# Side-chain swaps in a nanobody against a DUF3052 family protein

How can a binder cover hydrophobic side chains while also satisfying the charges beside them? This site, on a DUF3052 family protein from Chloroflexota, posed that problem: nonpolar strands lay next to an acid-bearing helix and loops carrying arginines.

Target sequence: MQDNRDVLEKLQFSPNSCVLVVGAPDSYLELLSAKHPDLQVSTTVPEGSSQFDAVQIFVRNRMDVLELSPGAPAVLKKHGILWFSFPRETSGRETDINNKEGWEPLLTAGWASTLHVDLDDLWTCLKFEYRHD

Starting nanobody: EVQLLESGGGEVQPGGSLRLSCAASGFTFSSYSMSWYRQAPGKQREWVSVINIFGEILYAESVKGRFTISRDNAKNTLYLQMSSLRAEDTAVYYCAKDGLSRRRQRVPYWGQGTLVTVKP

Here is the predicted structure of the unmutated complex.
């Protein structure tokens, strides 16, 4: 069954969520702006104590995961949504990550993957939740 | 158009210091990880350091404790403070914008480089 859901539904964003999007293709940012103008999308971390309802980080490989995973907790609201977007297996892009492997920096820091959804033909996403207990 | 212009290279004695700068334009600087790479004569280009949008920093083992990467988002500028320089640090140093490659595999955006020579 093909997943034809809208991107907000797939990623569980509210229509006016405050979302940090890191490393995304310009076409994705343009899509969000055009289809979901109430979504408050940032691509930079503003000064001060800003906290986001969700953070979505696009990564290509394990090096990107290692580089980008430590910073997300500091900018995410309590119970905020964390997504990592990475190349689909069918995208033809070589990568050393998939839906199960390559996430050790997050797992060691106490995160667990809880949901896997395809974003489009090129990108797929894993949701991470912090296991605070 | 993405432009990255490195400067600050030159000749220095062993144990000396240099500060490299990279002026960036043509993109939203604060939205991307920025990196330094270097290429010694006859060798492959190698990663030196990265600073991401959260301010998190990684270094290659060979430069830990001697090099300091920083960024000034207001000035669209990336820096590399190099100290305790050694002959093996002689290389052309490149600033790089970290970006996601397309399916047809584009290289990272690179500057033209600035030469650092550590004299014997």
């Amino acid at each position: 069954m093909q997943d034809n859901r809208d991107v907000l539904e797939k990623l569980q964003f509210s229509p006016n969520s405050c979302v940090l999007v890191v490393g995304a293709p310009d076409s994705y940012l343009e899509l969000l702006s055009a289809k979901h103008p109430d979504l408050q999308v940032s691509t930079t971390v503003p000064e001060g104590s800003s906290q986001f309802d969700a953070v979505q980080i696009f990564v290509r490989n394990r090096m990107d995961v290692l580089e980008l995973s430590p910073g997300a907790p500091a900018v995410l609201k309590k119970h905020g949504i964390l997504w990592f977007s990475f190349p689909r297996e069918t995208s033809g892009r070589e990568t050393d990550i998939n839906n199960k492997e390559g996430w050790e920096p997050l797992l060691t820091a106490g995160w667990a993957s809880t949901l896997h959804v395809d974003l489009d033909d090129l990108w797929t996403c894993l949701k991470f939740e912090y296991r605070h207990d | 158009e993405v432009q990255l212009l490195e400067s600050g290279g030159g000749e220095v004695q062993p144990g000396g210091s240099l500060r490299l700068s990279c002026a960036a334009s043509g993109f939203t600087f604060s939205s991307y990880s920025m990196s330094w790479y270097r290429q010694a004569p006859g060798k492959q280009r190698e990663w030196v350091s990265v600073i991401n949008i959260f301010g998190e920093i990684l270094y290659a083992e060979s430069v830990k404790g001697r090099f300091t990467i920083s960024r000034d988002n207001a000035k669209n500028t990336l820096y590399l403070q190099m100290s305790s320089l050694r002959a093996e640090d002689t290389a052309v140093y490149y600033c790089a914008k970290d970006g996601l490659s397309r399916r047809r595999q584009r290289v990272p955006y690179w500057g033209q480089g600035t030469l650092v020579t550590v004299k014997p």

All structures and binding outcomes here were predicted by computer, not measured. Residues are numbered sequentially along each chain, without an antibody numbering scheme. Each mutant was compared with the reference, meaning the best design up to that point.

## R102->D

In the binder's CDR3, R102 only grazed target R93. The mutant came out ahead in the prediction and became the reference. D102 made no lasting contact in this model, so direct contacts did not explain the gain, although removing a positive charge near R93 may have helped.

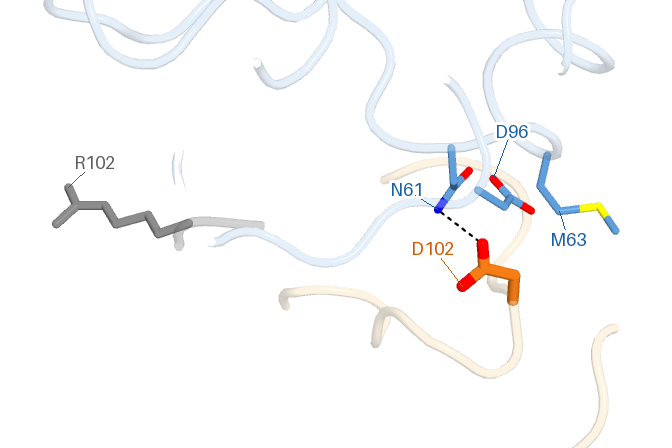
R102->D near target N61, M63 and D96, with the old binder overlaid on the new pose (old side chain gray, new orange, target residues blue). The close-ups each come from a single predicted structure, whose polar contacts are dashed; the text counts only contacts that most of the models share.

## E56->Q/R106->W

E56 in CDR2 lay against target P70 and hydrogen-bonded to the G71 backbone, while R106 in CDR3 brushed target R60. The prediction put this pair ahead, and both swaps were carried forward.

Q56 rested on P70 and G71. W106 spread across target R60, P87, R93 and W123 and hydrogen-bonded to the E94 backbone. Binder F54 also reached target L68, and the backbone of binder R103 bonded to R93. An indole can lie against arginines that would repel another arginine, a plausible benefit, though neither swap was tested alone.

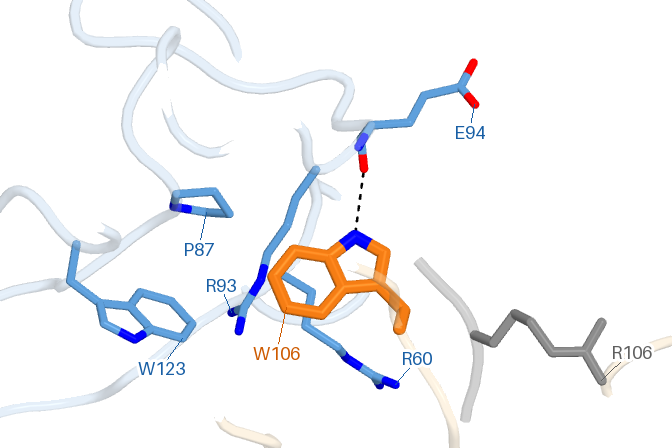
R106->W among target R60, P87, R93, E94 and W123, with the old binder overlaid on the new pose.

## S101->D

S101 in CDR3 used its backbone to hydrogen-bond to target R93. This mutant finished about level with the reference and was not kept. D101 had no persistent partner, and the hydrogen bonds from binder R103 and W106 to target R93 and E94 disappeared, suggesting that these bonds mattered little.

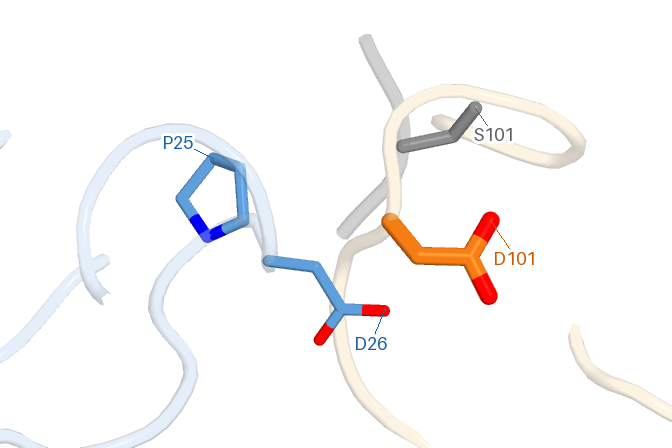
S101->D beside target P25 and D26.

## S33->G

In CDR1, S33 formed a hydrogen bond with E67 on the target helix. Glycine came out behind in the prediction. It made no stable contact, and a new bond from binder Q56 to the target G71 backbone did not compensate. The serine hydroxyl was probably a useful partner for the carboxylate.

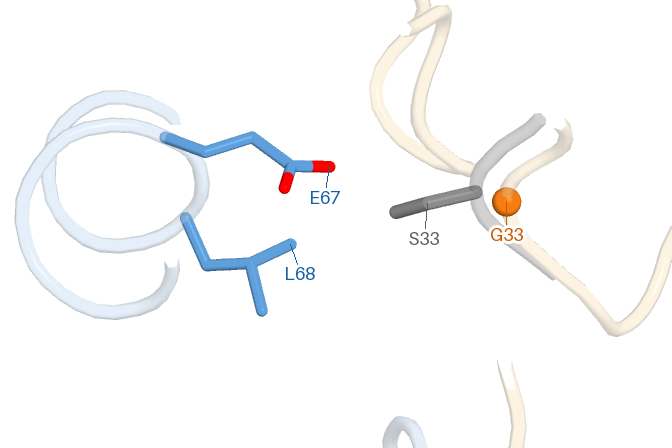
S33->G beside target E67 and L68.

## D98->R

D98 in CDR3 formed a salt bridge with target R60 but also sat near the target acids D64 and E67. With the charge reversed, the design fell far behind.

R98 paired with D64 but brought a positive charge close to R60. Binder S33 lost its bond to E67, and binder N52 and S31 lost packing against target E67 and T43, respectively. Repulsion and disturbed neighbors likely outweighed the new salt bridge and the backbone hydrogen bonds gained elsewhere.

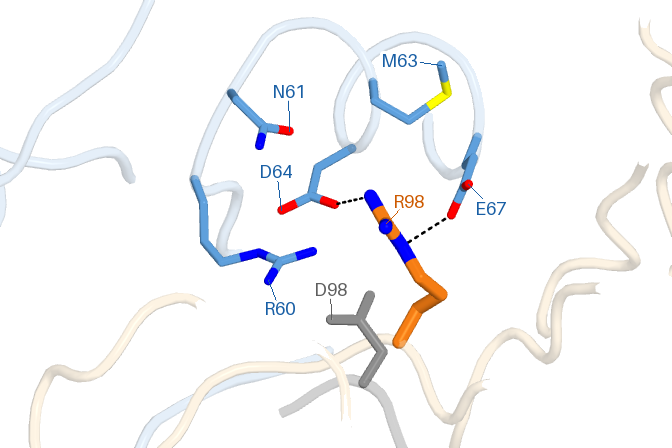
D98->R among target R60, D64 and E67.

## V50->Y

V50 in CDR2 rested against target E67. The prediction placed the tyrosine mutant far behind the reference. Y50 still touched E67, but that glutamate lost its hydrogen bond with binder S33 and its packing with N52, while framework W47 came away from target M63. The ring was apparently too bulky for this space.

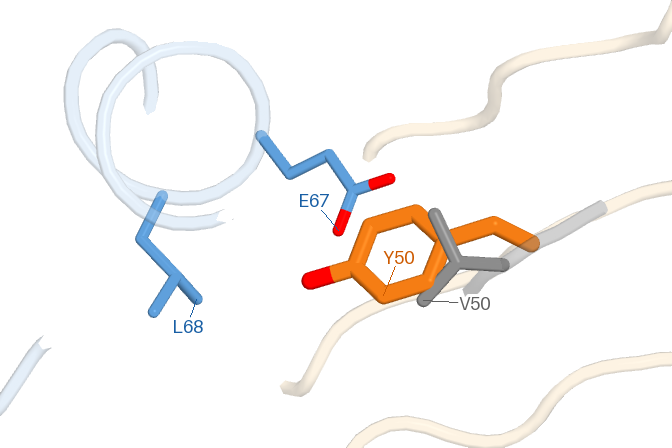
V50->Y beside target E67 and L68.

## F54->K/R104->E

F54 in CDR2 nestled among target L20, V45, I57, L68 and G71, whereas R104 in CDR3 only skimmed target S91, G92 and R93. This mutant came out far behind. It could not be placed reliably on the target, so its contacts were unknown. Putting a charge into a hydrophobic pocket was the likelier cause, but the swap at 104 could have contributed.

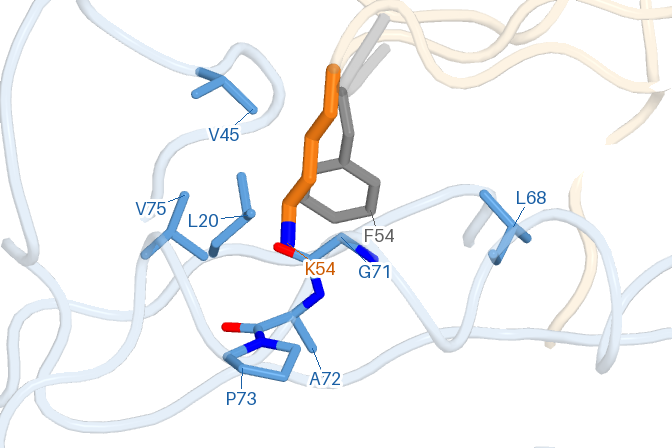
F54->K near target L20, V45, L68 and G71, with the mutant overlaid on the earlier pose.

## R103->D/W106->R

In CDR3, the R103 backbone bonded to target R93, and W106 covered target R60, P87, R93 and W123. Together the swaps left the design behind in the prediction. D103 scarcely reached R93, and R106 found no regular partner. Loss of aromatic packing was a reasonable explanation, although the two effects could not be separated.

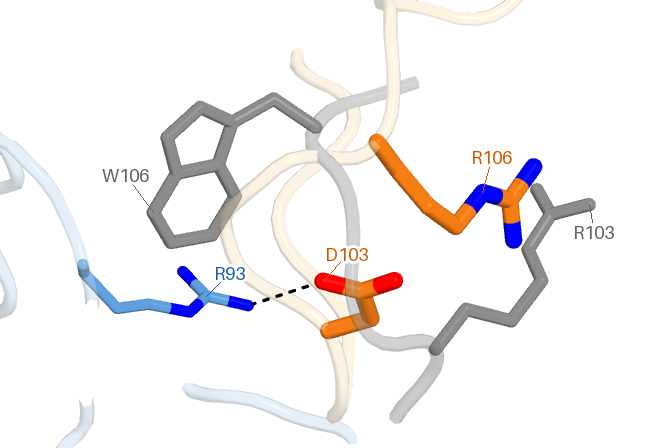
R103->D/W106->R near target R93, with the old binder overlaid on the new pose.

## S31->H/S33->Y

Both CDR1 serines made hydrogen bonds, S31 to the side chain and backbone of target T43, and S33 to target E67. The double mutant trailed the reference by a wide margin, and no trustworthy binding geometry emerged. One or both rings probably did not fit where small hydroxyls had approached the target closely.

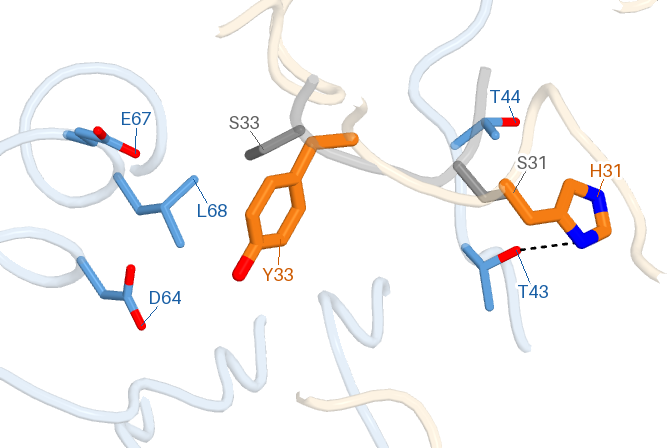
S31->H/S33->Y near target T43, T44, D64, E67 and L68.

## F54->G

Binder F54 occupied the pocket lined by target L20, V45, I57, L68 and G71. Removing its side chain put the mutant far behind in the prediction, with no dependable placement on the target. This single swap showed that F54 mattered in itself, most likely by burying nonpolar surface, though glycine may also have loosened CDR2.

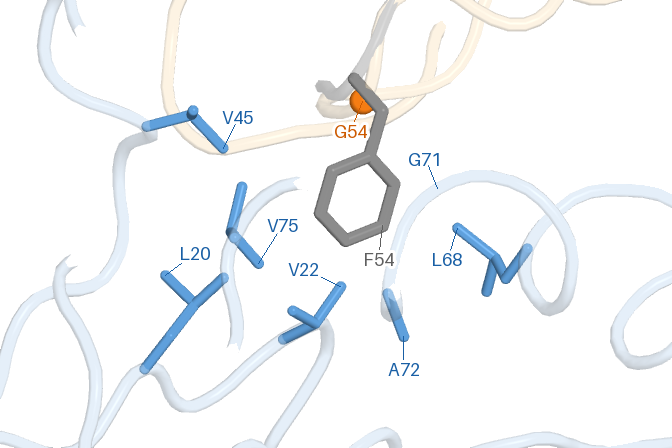
F54->G near target L20, V22, V45, L68 and V75, with the mutant overlaid on the earlier pose.

## D98->R/R104->G

Binder D98 paired with target R60, and binder R104 lightly touched the target loop from S91 to R93. This combination landed far behind the reference.

R98 bridged to both target D64 and E67, and the G104 backbone bonded to R93 as binder R103 let go. Yet R98 again stood near R60, and E67 again lost its bond with binder S33 and packing with N52. Extra salt bridges seemed unable to repay that disruption.

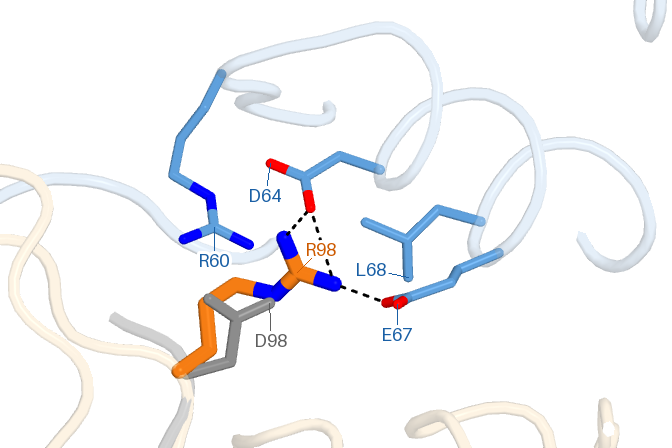
D98->R among target R60, D64, E67 and L68.

## D102->R/W106->L

In the current reference, binder D102 hydrogen-bonded to target S27, and binder W106 lay across target R60, P87, R93 and W123. The mutant came out behind. R102 held no consistent contact, while L106 kept R60, P87 and R93 but lost W123 and the bond to the target E94 backbone. Leucine may have been too small, though undoing the earlier swap at 102 could also explain the result.

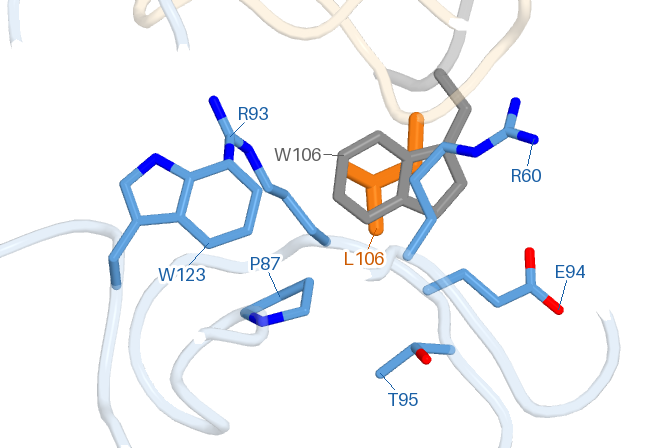
W106->L among target R60, P87, R93, E94 and W123.

## D98->E/R103->N

Binder D98 reached target R60 at the price of lying near D64 and E67, and the binder's R103 backbone bonded to target R93. This pair moved ahead in the prediction and became the reference.

E98 kept the salt bridge without crowding the two acids. N103 had no steady contact and W106 lost its bond to target E94, while binder Q56 gained bonds to the target P70 and G71 backbones. Glutamate's extra methylene perhaps positioned the charge better, but its contribution was not isolated.

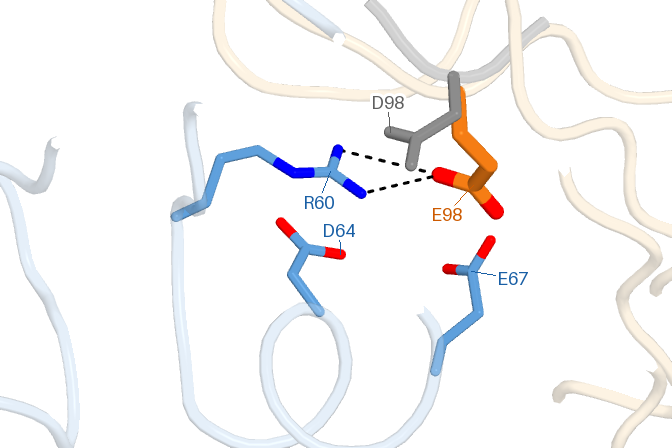
D98->E among target R60, D64 and E67.

## E98->W/L100->M

In CDR3, E98 paired with target R60, and L100 sat against target P25, F58, R60 and W123. The prediction left this mutant far behind. W98 leaned on R60 without balancing its charge, and M100 traded F58 for target V59. Losing the salt bridge probably cost more than new hydrogen bonds from binder N103 and R104 returned, although methionine may have shared the blame.

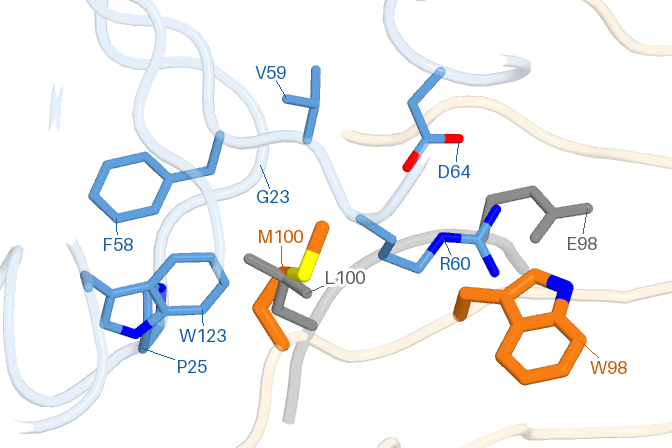
E98->W/L100->M among target P25, F58, V59, R60 and W123.

## L58->M

L58 in CDR2 lay along target L66 and E67. Methionine came out roughly even, so leucine stayed. M58 touched the same residues, suggesting that either nonpolar chain suited this face of the helix.

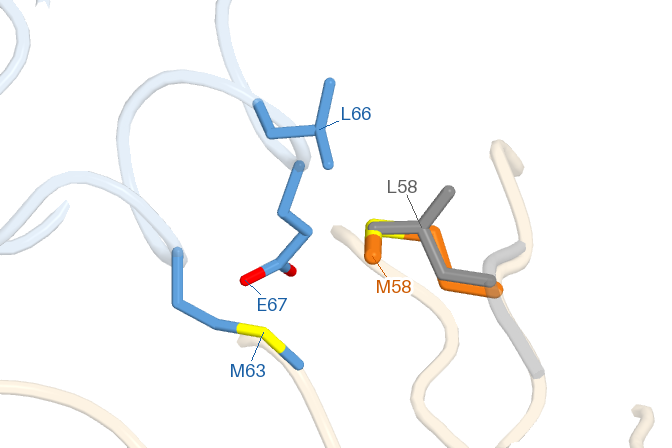
L58->M beside target M63, L66 and E67.

## The resulting design and the target's preferences

The best design carried E56->Q/D98->E/R102->D/R103->N/R106->W. It came out far ahead of the start in the prediction, with an interface modelled at moderate confidence.

Final sequence: EVQLLESGGGEVQPGGSLRLSCAASGFTFSSYSMSWYRQAPGKQREWVSVINIFGQILYAESVKGRFTISRDNAKNTLYLQMSSLRAEDTAVYYCAKEGLSDNRQWVPYWGQGTLVTVKP

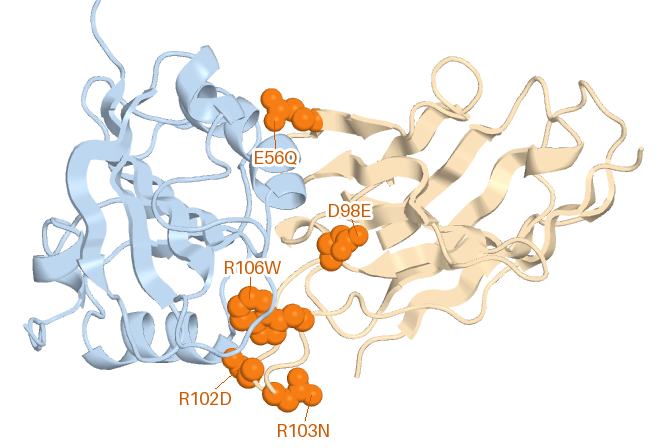
The final complex, with the target pale blue, the binder pale orange and side chains that differ from the start as orange spheres.

The predictions favored a binder with phenylalanine at 54, filling the target's hydrophobic pocket, and an acid at 98 facing target R60. They preferred compact side chains around target T43 and E67: serines at binder 31 and 33, and valine at 50. Tryptophan at 106 and leucine at 100 covered the surface around target R60 and W123, though support for these, as for S31, came from paired swaps. Aspartate was preferred to arginine at 102, while 58 and 101 tolerated the swaps tried.

The predictions argued against emptying the pocket or placing a charge in it, replacing the acid at 98 with a basic or aromatic residue, and crowding target E67 with large rings.